Interviewer: How does the starting minibinder sit on its target, a nucleotidyltransferase domain-containing protein from the Terrabacteria group?

Target: MKPRTSVVGLNDAYLDRIVESVTAAAPVESIFLFGSYARGEQTPESDIDLYVITDGSERPLTAGGRIRRNLLWMSHPRDVICSDRKGYESRKDDLSAVEHSVSREGVVLYG

Starting binder: SIEEERAKQKALDQIMALIKEIKRLLKKLSLKTSRAPDTKLKFVRVAQSVETEPDDDVTAEGAIFFKGLIQRTLRTVKELLAQ

Predicted structure:
Amino acid sequence: MKPRTSVVGLNDAYLDRIVESVTAAAPVESIFLFGSYARGEQTPESDIDLYVITDGSERPLTAGGRIRRNLLWMSHPRDVICSDRKGYESRKDDLSAVEHSVSREGVVLYG
Amino acid sequence: SIEEERAKQKALDQIMALIKEIKRLLKKLSLKTSRAPDTKLKFVRVAQSVETEPDDDVTAEGAIFFKGLIQRTLRTVKELLAQ
Repeated sequence: MKPRTSVVGLNDAYLDRIVESVTAAAPVESIFLFGSYARGEQTPESDIDLYVITDGSERPLTAGGRIRRNLLWMSHPRDVICSDRKGYESRKDDLSAVEHSVSREGVVLYG
Repeated sequence: SIEEERAKQKALDQIMALIKEIKRLLKKLSLKTSRAPDTKLKFVRVAQSVETEPDDDVTAEGAIFFKGLIQRTLRTVKELLAQ
């Protein structure tokens, strides 16, 4: 995992607002940035890709819906993928899973 | 209401059919085992969640997200097929 200071193209205030919005919407353990922004390959049209680990108190799709609603203020297109800790850990070593990309290239925004 | 529940189930059935069709198209592309596009990885993960929890709450925001992800995945598949 990479530190938040490695992110190019998104300022700290914007990232802070994203973290505040996500943590306000659900019981969140971790937030990772992944995809082109995490790899430094972004274009102006690129999605901001977020992987959110929740505490497992509710289904990930339900938490994801609330999180996505609370991010509608964002100027960038974004995608939110949610999982609990067990789901993340079970898939992070699978080369074909998005969690593998998150674990290798991800940037820690929270937790 | 019963009508709202039936409309949600019909929408879920349509989403499940689209997931099956996109998976079929992805298999036909014979994509390399190297780096897959981020959109494909996101689609596969979200599709798995819908398939394992078919009665999960599909909110209006979730439906918009799914439709958008489906459209982006189809665009990626068409671009790869054009190569």

Designer: Every structure and binding outcome here is computed, not measured. On binder helix 2, Lys42 pairs with target Asp47, Asp49 and Asp79, and Arg45 with target Glu99. A loop passes target Arg59, and helix 3 lies against target Arg68 and Arg69. This design is our first baseline.

Interviewer: What do the binder substitutions p.Gln48Arg and p.Phe65Leu do together?

Designer: Gln48, on helix 2, has no steady partner; Phe65, on helix 3, rests against target Arg68 and Asp79. Predicted binding is greatly reduced. No reliable pose emerges to show why.

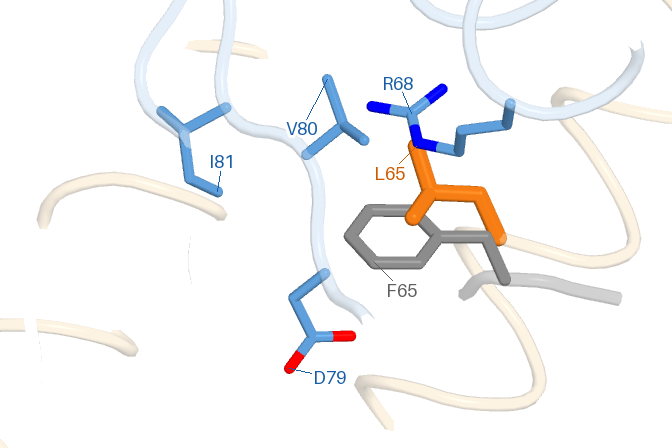
Overlaid on the baseline pose, p.Phe65Leu appears with the old side chain gray, the new orange, and target Arg68 and Asp79 blue. Throughout, dashed lines are the polar contacts of just the one model drawn; some don't hold up in repeat predictions, and the text doesn't count them.

Interviewer: And p.Phe65Leu alone?

Designer: Removing that same ring from target Arg68 and Asp79 is expected to hurt. The placement is uncertain, but leucine may fill the space less well in this background.

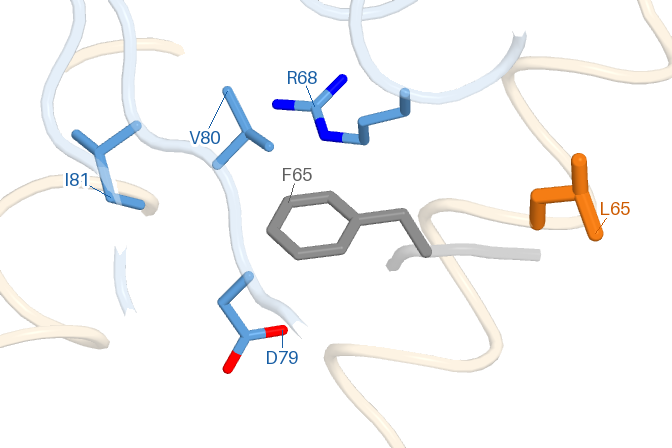
Here p.Phe65Leu is overlaid on the baseline pose near target Arg68 and Asp79.

Interviewer: What about a polar replacement, p.Phe65Gln?

Designer: Giving up the same ring contacts, this mutant is predicted to bind more weakly. It has no dependable pose; perhaps the starting interface needs the ring's broad surface.

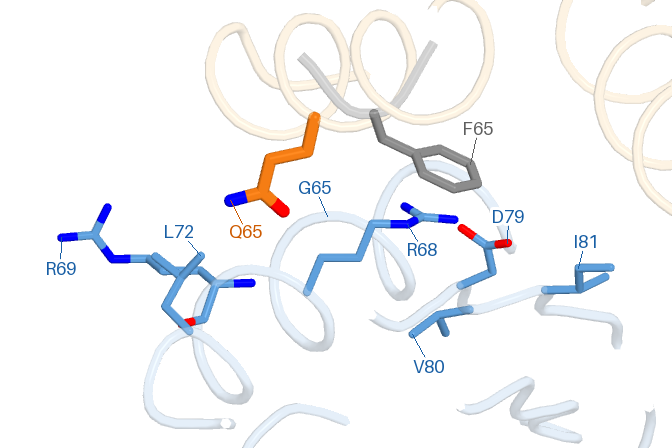
Target Arg68, Arg69, Leu72 and Asp79 surround p.Phe65Gln.

Interviewer: How about p.Lys42Ile with p.Arg45Glu?

Designer: Besides their salt bridges, Lys42 touches target Phe34 and Ile81, and Arg45 hydrogen-bonds to the target Cys82 backbone. The pair is predicted to destabilize the complex severely. No convincing pose remains, plausibly because acidic target residues lose two positive partners and face a new negative charge.

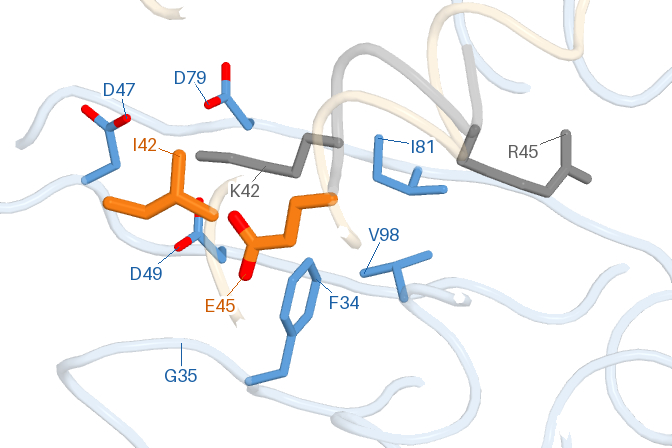
The baseline pose carries p.Lys42Ile and p.Arg45Glu near target Asp47, Asp49 and Asp79.

Interviewer: And p.Phe65Leu with p.Leu69Gln?

Designer: Phe65 contacts target Arg68 and Asp79, while Leu69, a helical turn along, has no consistent contact. Predicted binding is greatly improved, making this the baseline. Leu65 nestles against target Arg68, Arg69 and Leu72; Gln69 hydrogen-bonds to target Arg68 and the Val80 backbone. Since p.Phe65Leu alone is predicted to be harmful, Gln69 makes the difference here, probably by anchoring helix 3 through its amide.

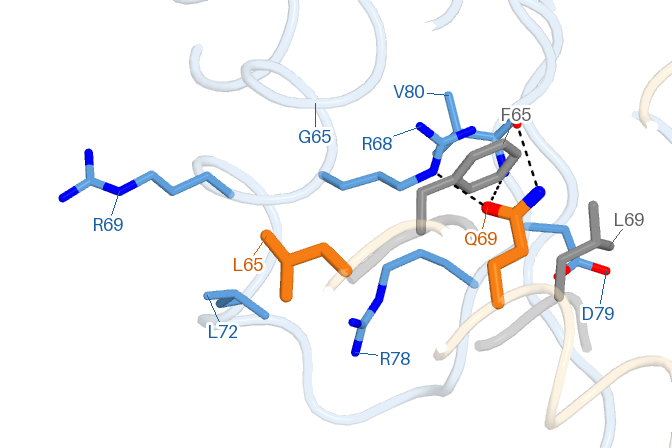
With the old binder overlaid on the new pose, p.Phe65Leu and p.Leu69Gln face target Arg68, Leu72 and Val80.

Interviewer: What of p.Leu65Phe, p.Phe66Leu and p.Gln69Glu?

Designer: Leu65 and Gln69 hold those contacts, and neighboring Phe66 touches target Leu61 and Arg68. This mutant is predicted to bind far more weakly. Phe65 keeps leucine's partners, while Leu66 only grazes its own. Glu69 pairs with target Arg68 but approaches negative Asp79. Repulsion may contribute, though no substitution is isolated.

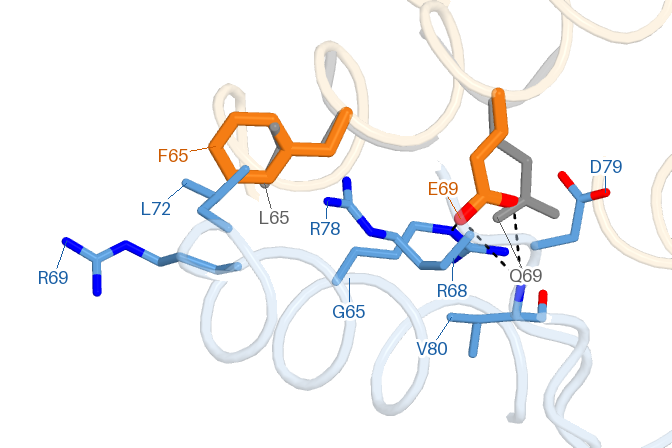
Target Arg68, Leu72 and Asp79 flank p.Gln69Glu and p.Leu65Phe.

Interviewer: What happens with p.Arg72Ile?

Designer: Arg72, on helix 3, bonds to the target Arg78 backbone and pairs with target Asp79. Replacing it is expected to hurt badly. The binder finds no clear position, probably because isoleucine can make neither polar interaction.

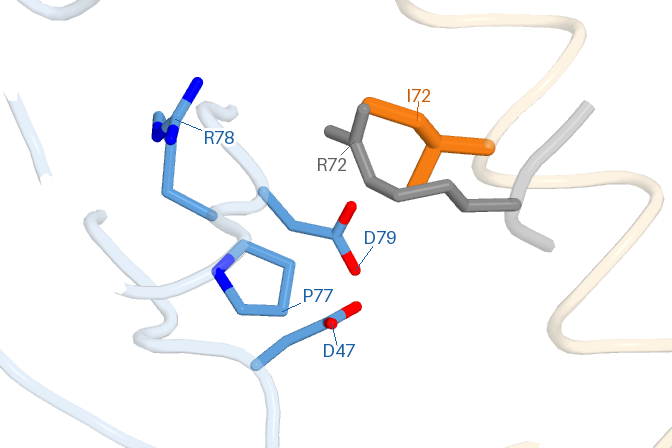
On the baseline pose, p.Arg72Ile lies near target Arg78 and Asp79.

Interviewer: And p.Leu41Tyr with p.Arg45Ser?

Designer: Both helix 2 residues touch target Val98, and Arg45 pairs with target Glu99. Predicted binding is sharply reduced, with no trustworthy pose. Tyrosine's bulk, the lost salt bridge, or both could be responsible.

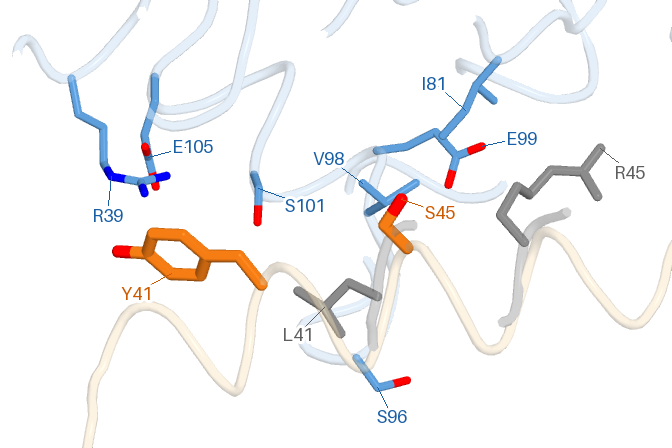
Target Val98 and Glu99 accompany p.Leu41Tyr and p.Arg45Ser, overlaid on the baseline pose.

Interviewer: What does p.Asp55Tyr do in the loop?

Designer: Asp55 touches target Leu61 and hydrogen-bonds to target Thr62. The substitution is predicted to stabilize the complex and joins the baseline. Tyr55 keeps only the Leu61 contact, while binder Glu53 and Arg45 gain bonds to the target backbone at Leu61 and Cys82, respectively. A ring may suit that leucine better than a charge does.

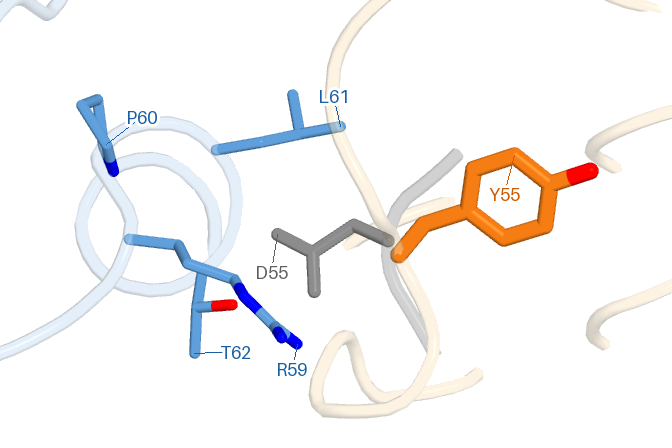
Target Arg59, Leu61 and Thr62 appear beside p.Asp55Tyr.

Interviewer: And p.Arg45Trp?

Designer: Arg45 now lies against target Ile81, Arg91 and Val98, bonding to Cys82 and Glu99. Tryptophan is predicted to be harmful. It retains the Ile81 contact and Cys82 backbone bond but loses the salt bridge, suggesting that bulk cannot replace charge.

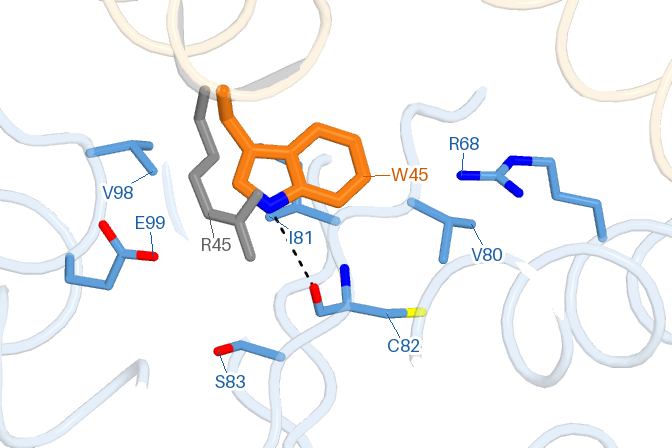
Here p.Arg45Trp sits near target Ile81, Cys82 and Glu99.

Interviewer: How does p.Gln69Lys fare?

Designer: Gln69 bonds to target Arg68 and the Val80 backbone. The mutant is predicted to bind much more weakly and cannot be placed reliably. Lysine cannot accept a hydrogen bond as the amide can, and may repel Arg68.

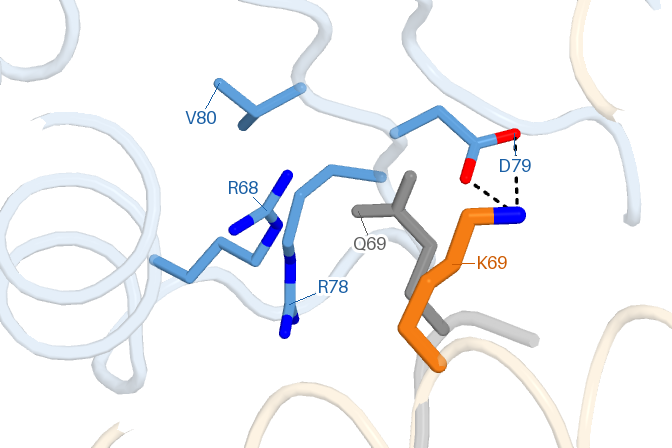
Target Arg68, Asp79 and Val80 surround p.Gln69Lys.

Interviewer: What about p.Lys42Arg, p.Tyr55Ala and p.Leu65Phe?

Designer: Lys42 pairs with target Asp49 and Asp79, Tyr55 touches target Leu61, and Leu65 meets the target helix around Arg68. Together these substitutions are expected to hurt greatly. Without a credible pose, the cause stays unresolved.

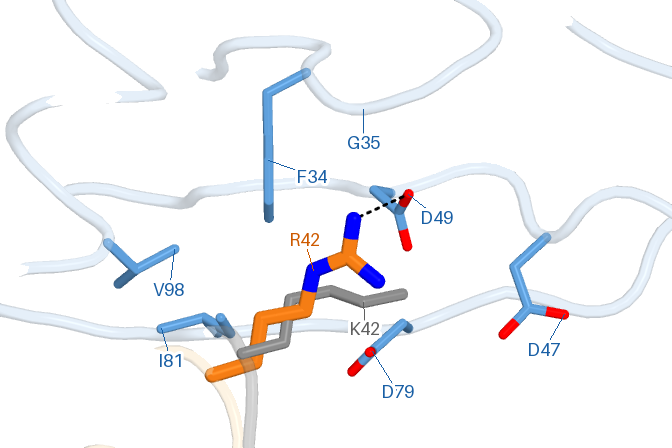
The view shows p.Lys42Arg among target Phe34, Asp49 and Asp79.

Interviewer: And p.Arg45Ala with p.Gln69Glu?

Designer: Arg45 bonds to target Cys82 and Glu99, Gln69 to target Arg68 and Val80. Predicted binding is reduced. Ala45 still touches target Ile81 and Val98 but loses both polar links; Glu69 pairs with target Arg68, close to Asp79. Lost bonds or charge repulsion could explain it.

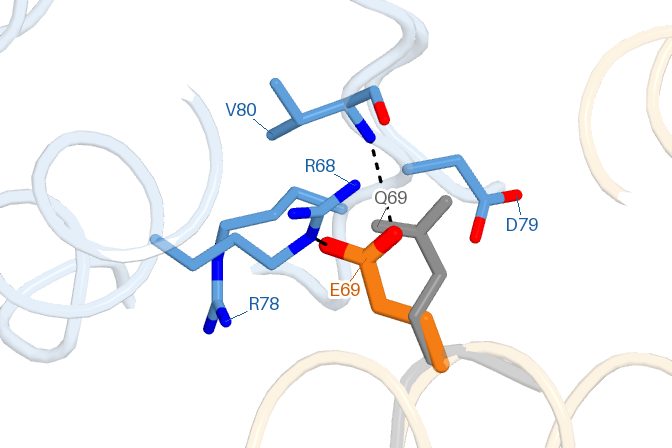
Target Arg68, Asp79 and Val80 frame p.Gln69Glu.

Interviewer: What does p.Leu41Ala do?

Designer: Leu41 touches target Ser96 and Val98. Trimming it is predicted to be harmless, and the baseline stays. Alanine still reaches Val98, which may be enough.

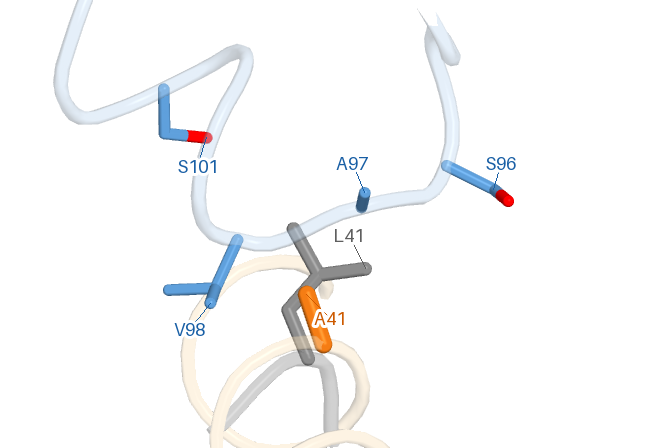
Here p.Leu41Ala faces target Ser96 and Val98.

Interviewer: And p.Tyr55Phe, p.Leu65Val and p.Phe66Val?

Designer: The original residues cover target Leu61, Arg68, Arg69 and Leu72. Predicted binding is essentially unchanged, so none is carried forward. Phe55 and Val65 keep their predecessors' partners. Val66 loses target Leu61, but binder Val50 picks it up, suggesting adaptable nonpolar packing.

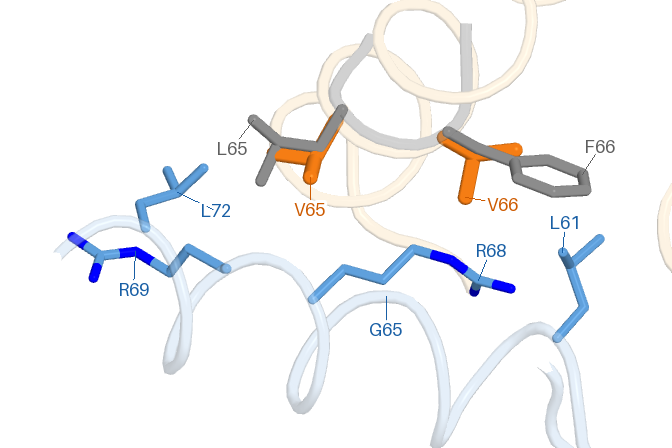
Target Leu61, Arg68 and Leu72 border p.Leu65Val and p.Phe66Val.

Interviewer: What about p.Arg45Ala, p.Pro54Lys and p.Gln69Glu?

Designer: Arg45 and Gln69 make the polar links described, and Pro54, in the loop, touches target Arg59. The combination is predicted to destabilize the complex. Ala45 and Glu69 behave as before, while Lys54 brings like charge near Arg59, which loses its salt bridge to binder Asp56. The setback resembles that without Lys54, so its own cost is unclear.

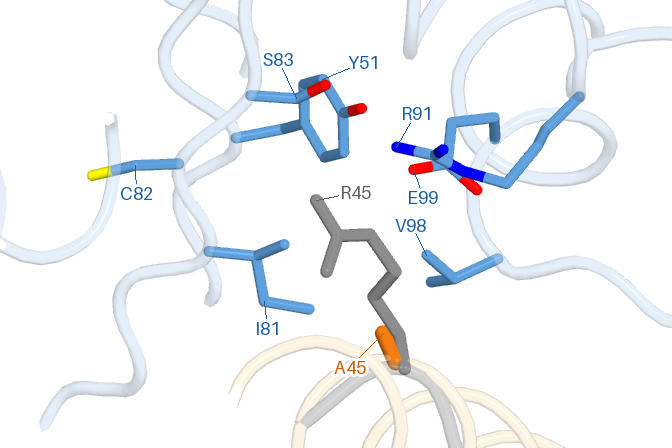
The close-up shows p.Arg45Ala near target Ile81, Val98 and Glu99.

Interviewer: And p.Arg45Ile with p.Arg72Lys?

Designer: Arg45 bonds to target Cys82 and Glu99, Arg72 to the target Arg78 backbone. This mutant is predicted to bind far more weakly. Lys72 keeps that backbone bond and pairs with target Asp47 and Asp79, whereas Ile45 merely rests on target Ile81 and Arg91. That points toward position 45 without isolating it.

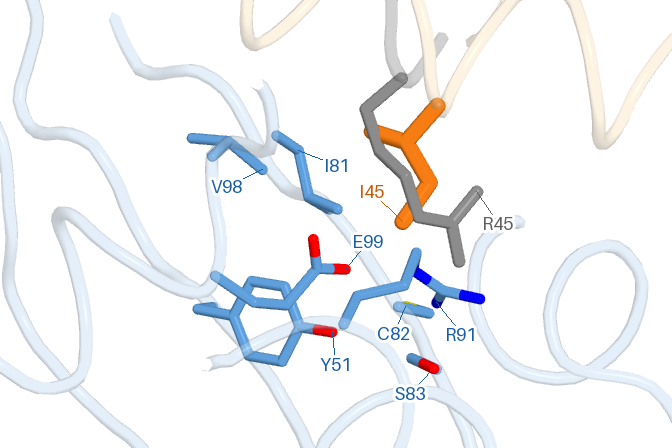
Target Ile81, Arg91 and Glu99 surround p.Arg45Ile.

Interviewer: What do p.Pro37Arg, p.Gln48Arg and p.Phe66Leu do?

Designer: On helix 2, Pro37 has no steady partner and Gln48 just brushes target Arg91; Phe66 lies against target Leu61 and Arg68. The mutant is predicted to bind more tightly and becomes the baseline. Neither new arginine holds a contact, and Leu66 only skims its neighbors. Binder Lys42 gains packing against target Asp79, but the contacts don't clearly explain the result.

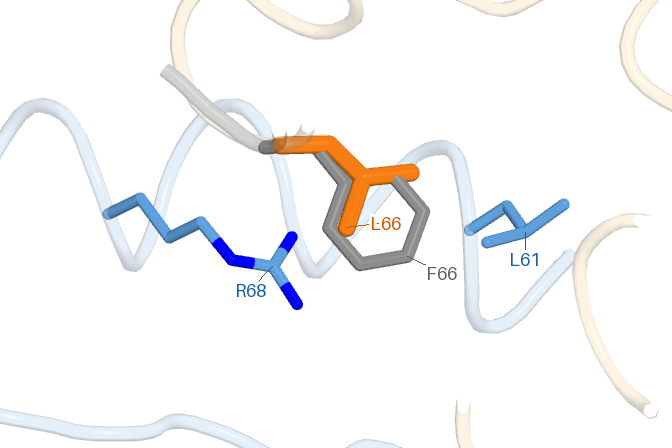
Target Leu61 and Arg68 lie beside p.Phe66Leu.

Interviewer: Which design comes out best overall?

Designer: That one, which is predicted to bind far more tightly than the start. It carries p.Pro37Arg, p.Gln48Arg, p.Asp55Tyr, p.Phe65Leu, p.Phe66Leu and p.Leu69Gln.

Final binder: SIEEERAKQKALDQIMALIKEIKRLLKKLSLKTSRARDTKLKFVRVARSVETEPYDDVTAEGAILLKGQIQRTLRTVKELLAQ

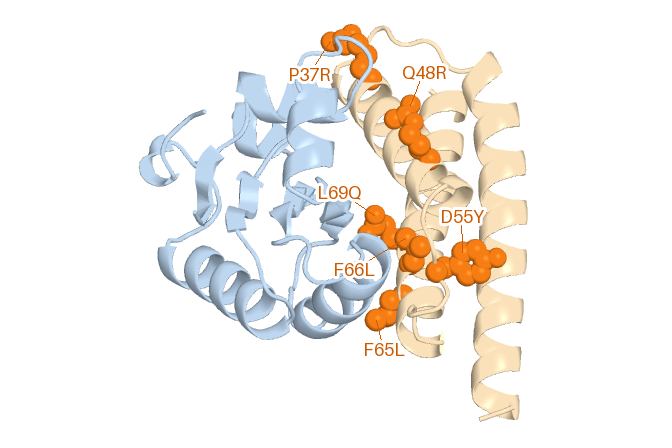
The final complex shows the target pale blue, the binder pale orange, and side chains differing from the start as orange spheres.

Interviewer: So what does this target want from a binder?

Designer: The predictions favor polar anchors on both helices. On helix 3, these are neutral Gln69, bonding to target Arg68 and the Val80 backbone, and Arg72, reaching the target Arg78 backbone. On helix 2, they are Arg45, linking target Glu99 and Cys82, and probably Lys42 among the target aspartates, though it is never changed alone.

Around them, the predictions favor an aromatic residue at binder position 55 against target Leu61 and, with Gln69 present, leucine or valine at 65. Binder positions 41 and 66 appear to tolerate smaller nonpolar side chains. The predictions argue against replacing Arg45, putting isoleucine at 72, or placing a charge at 69, where the case against lysine is direct and that against glutamate rests on combined substitutions.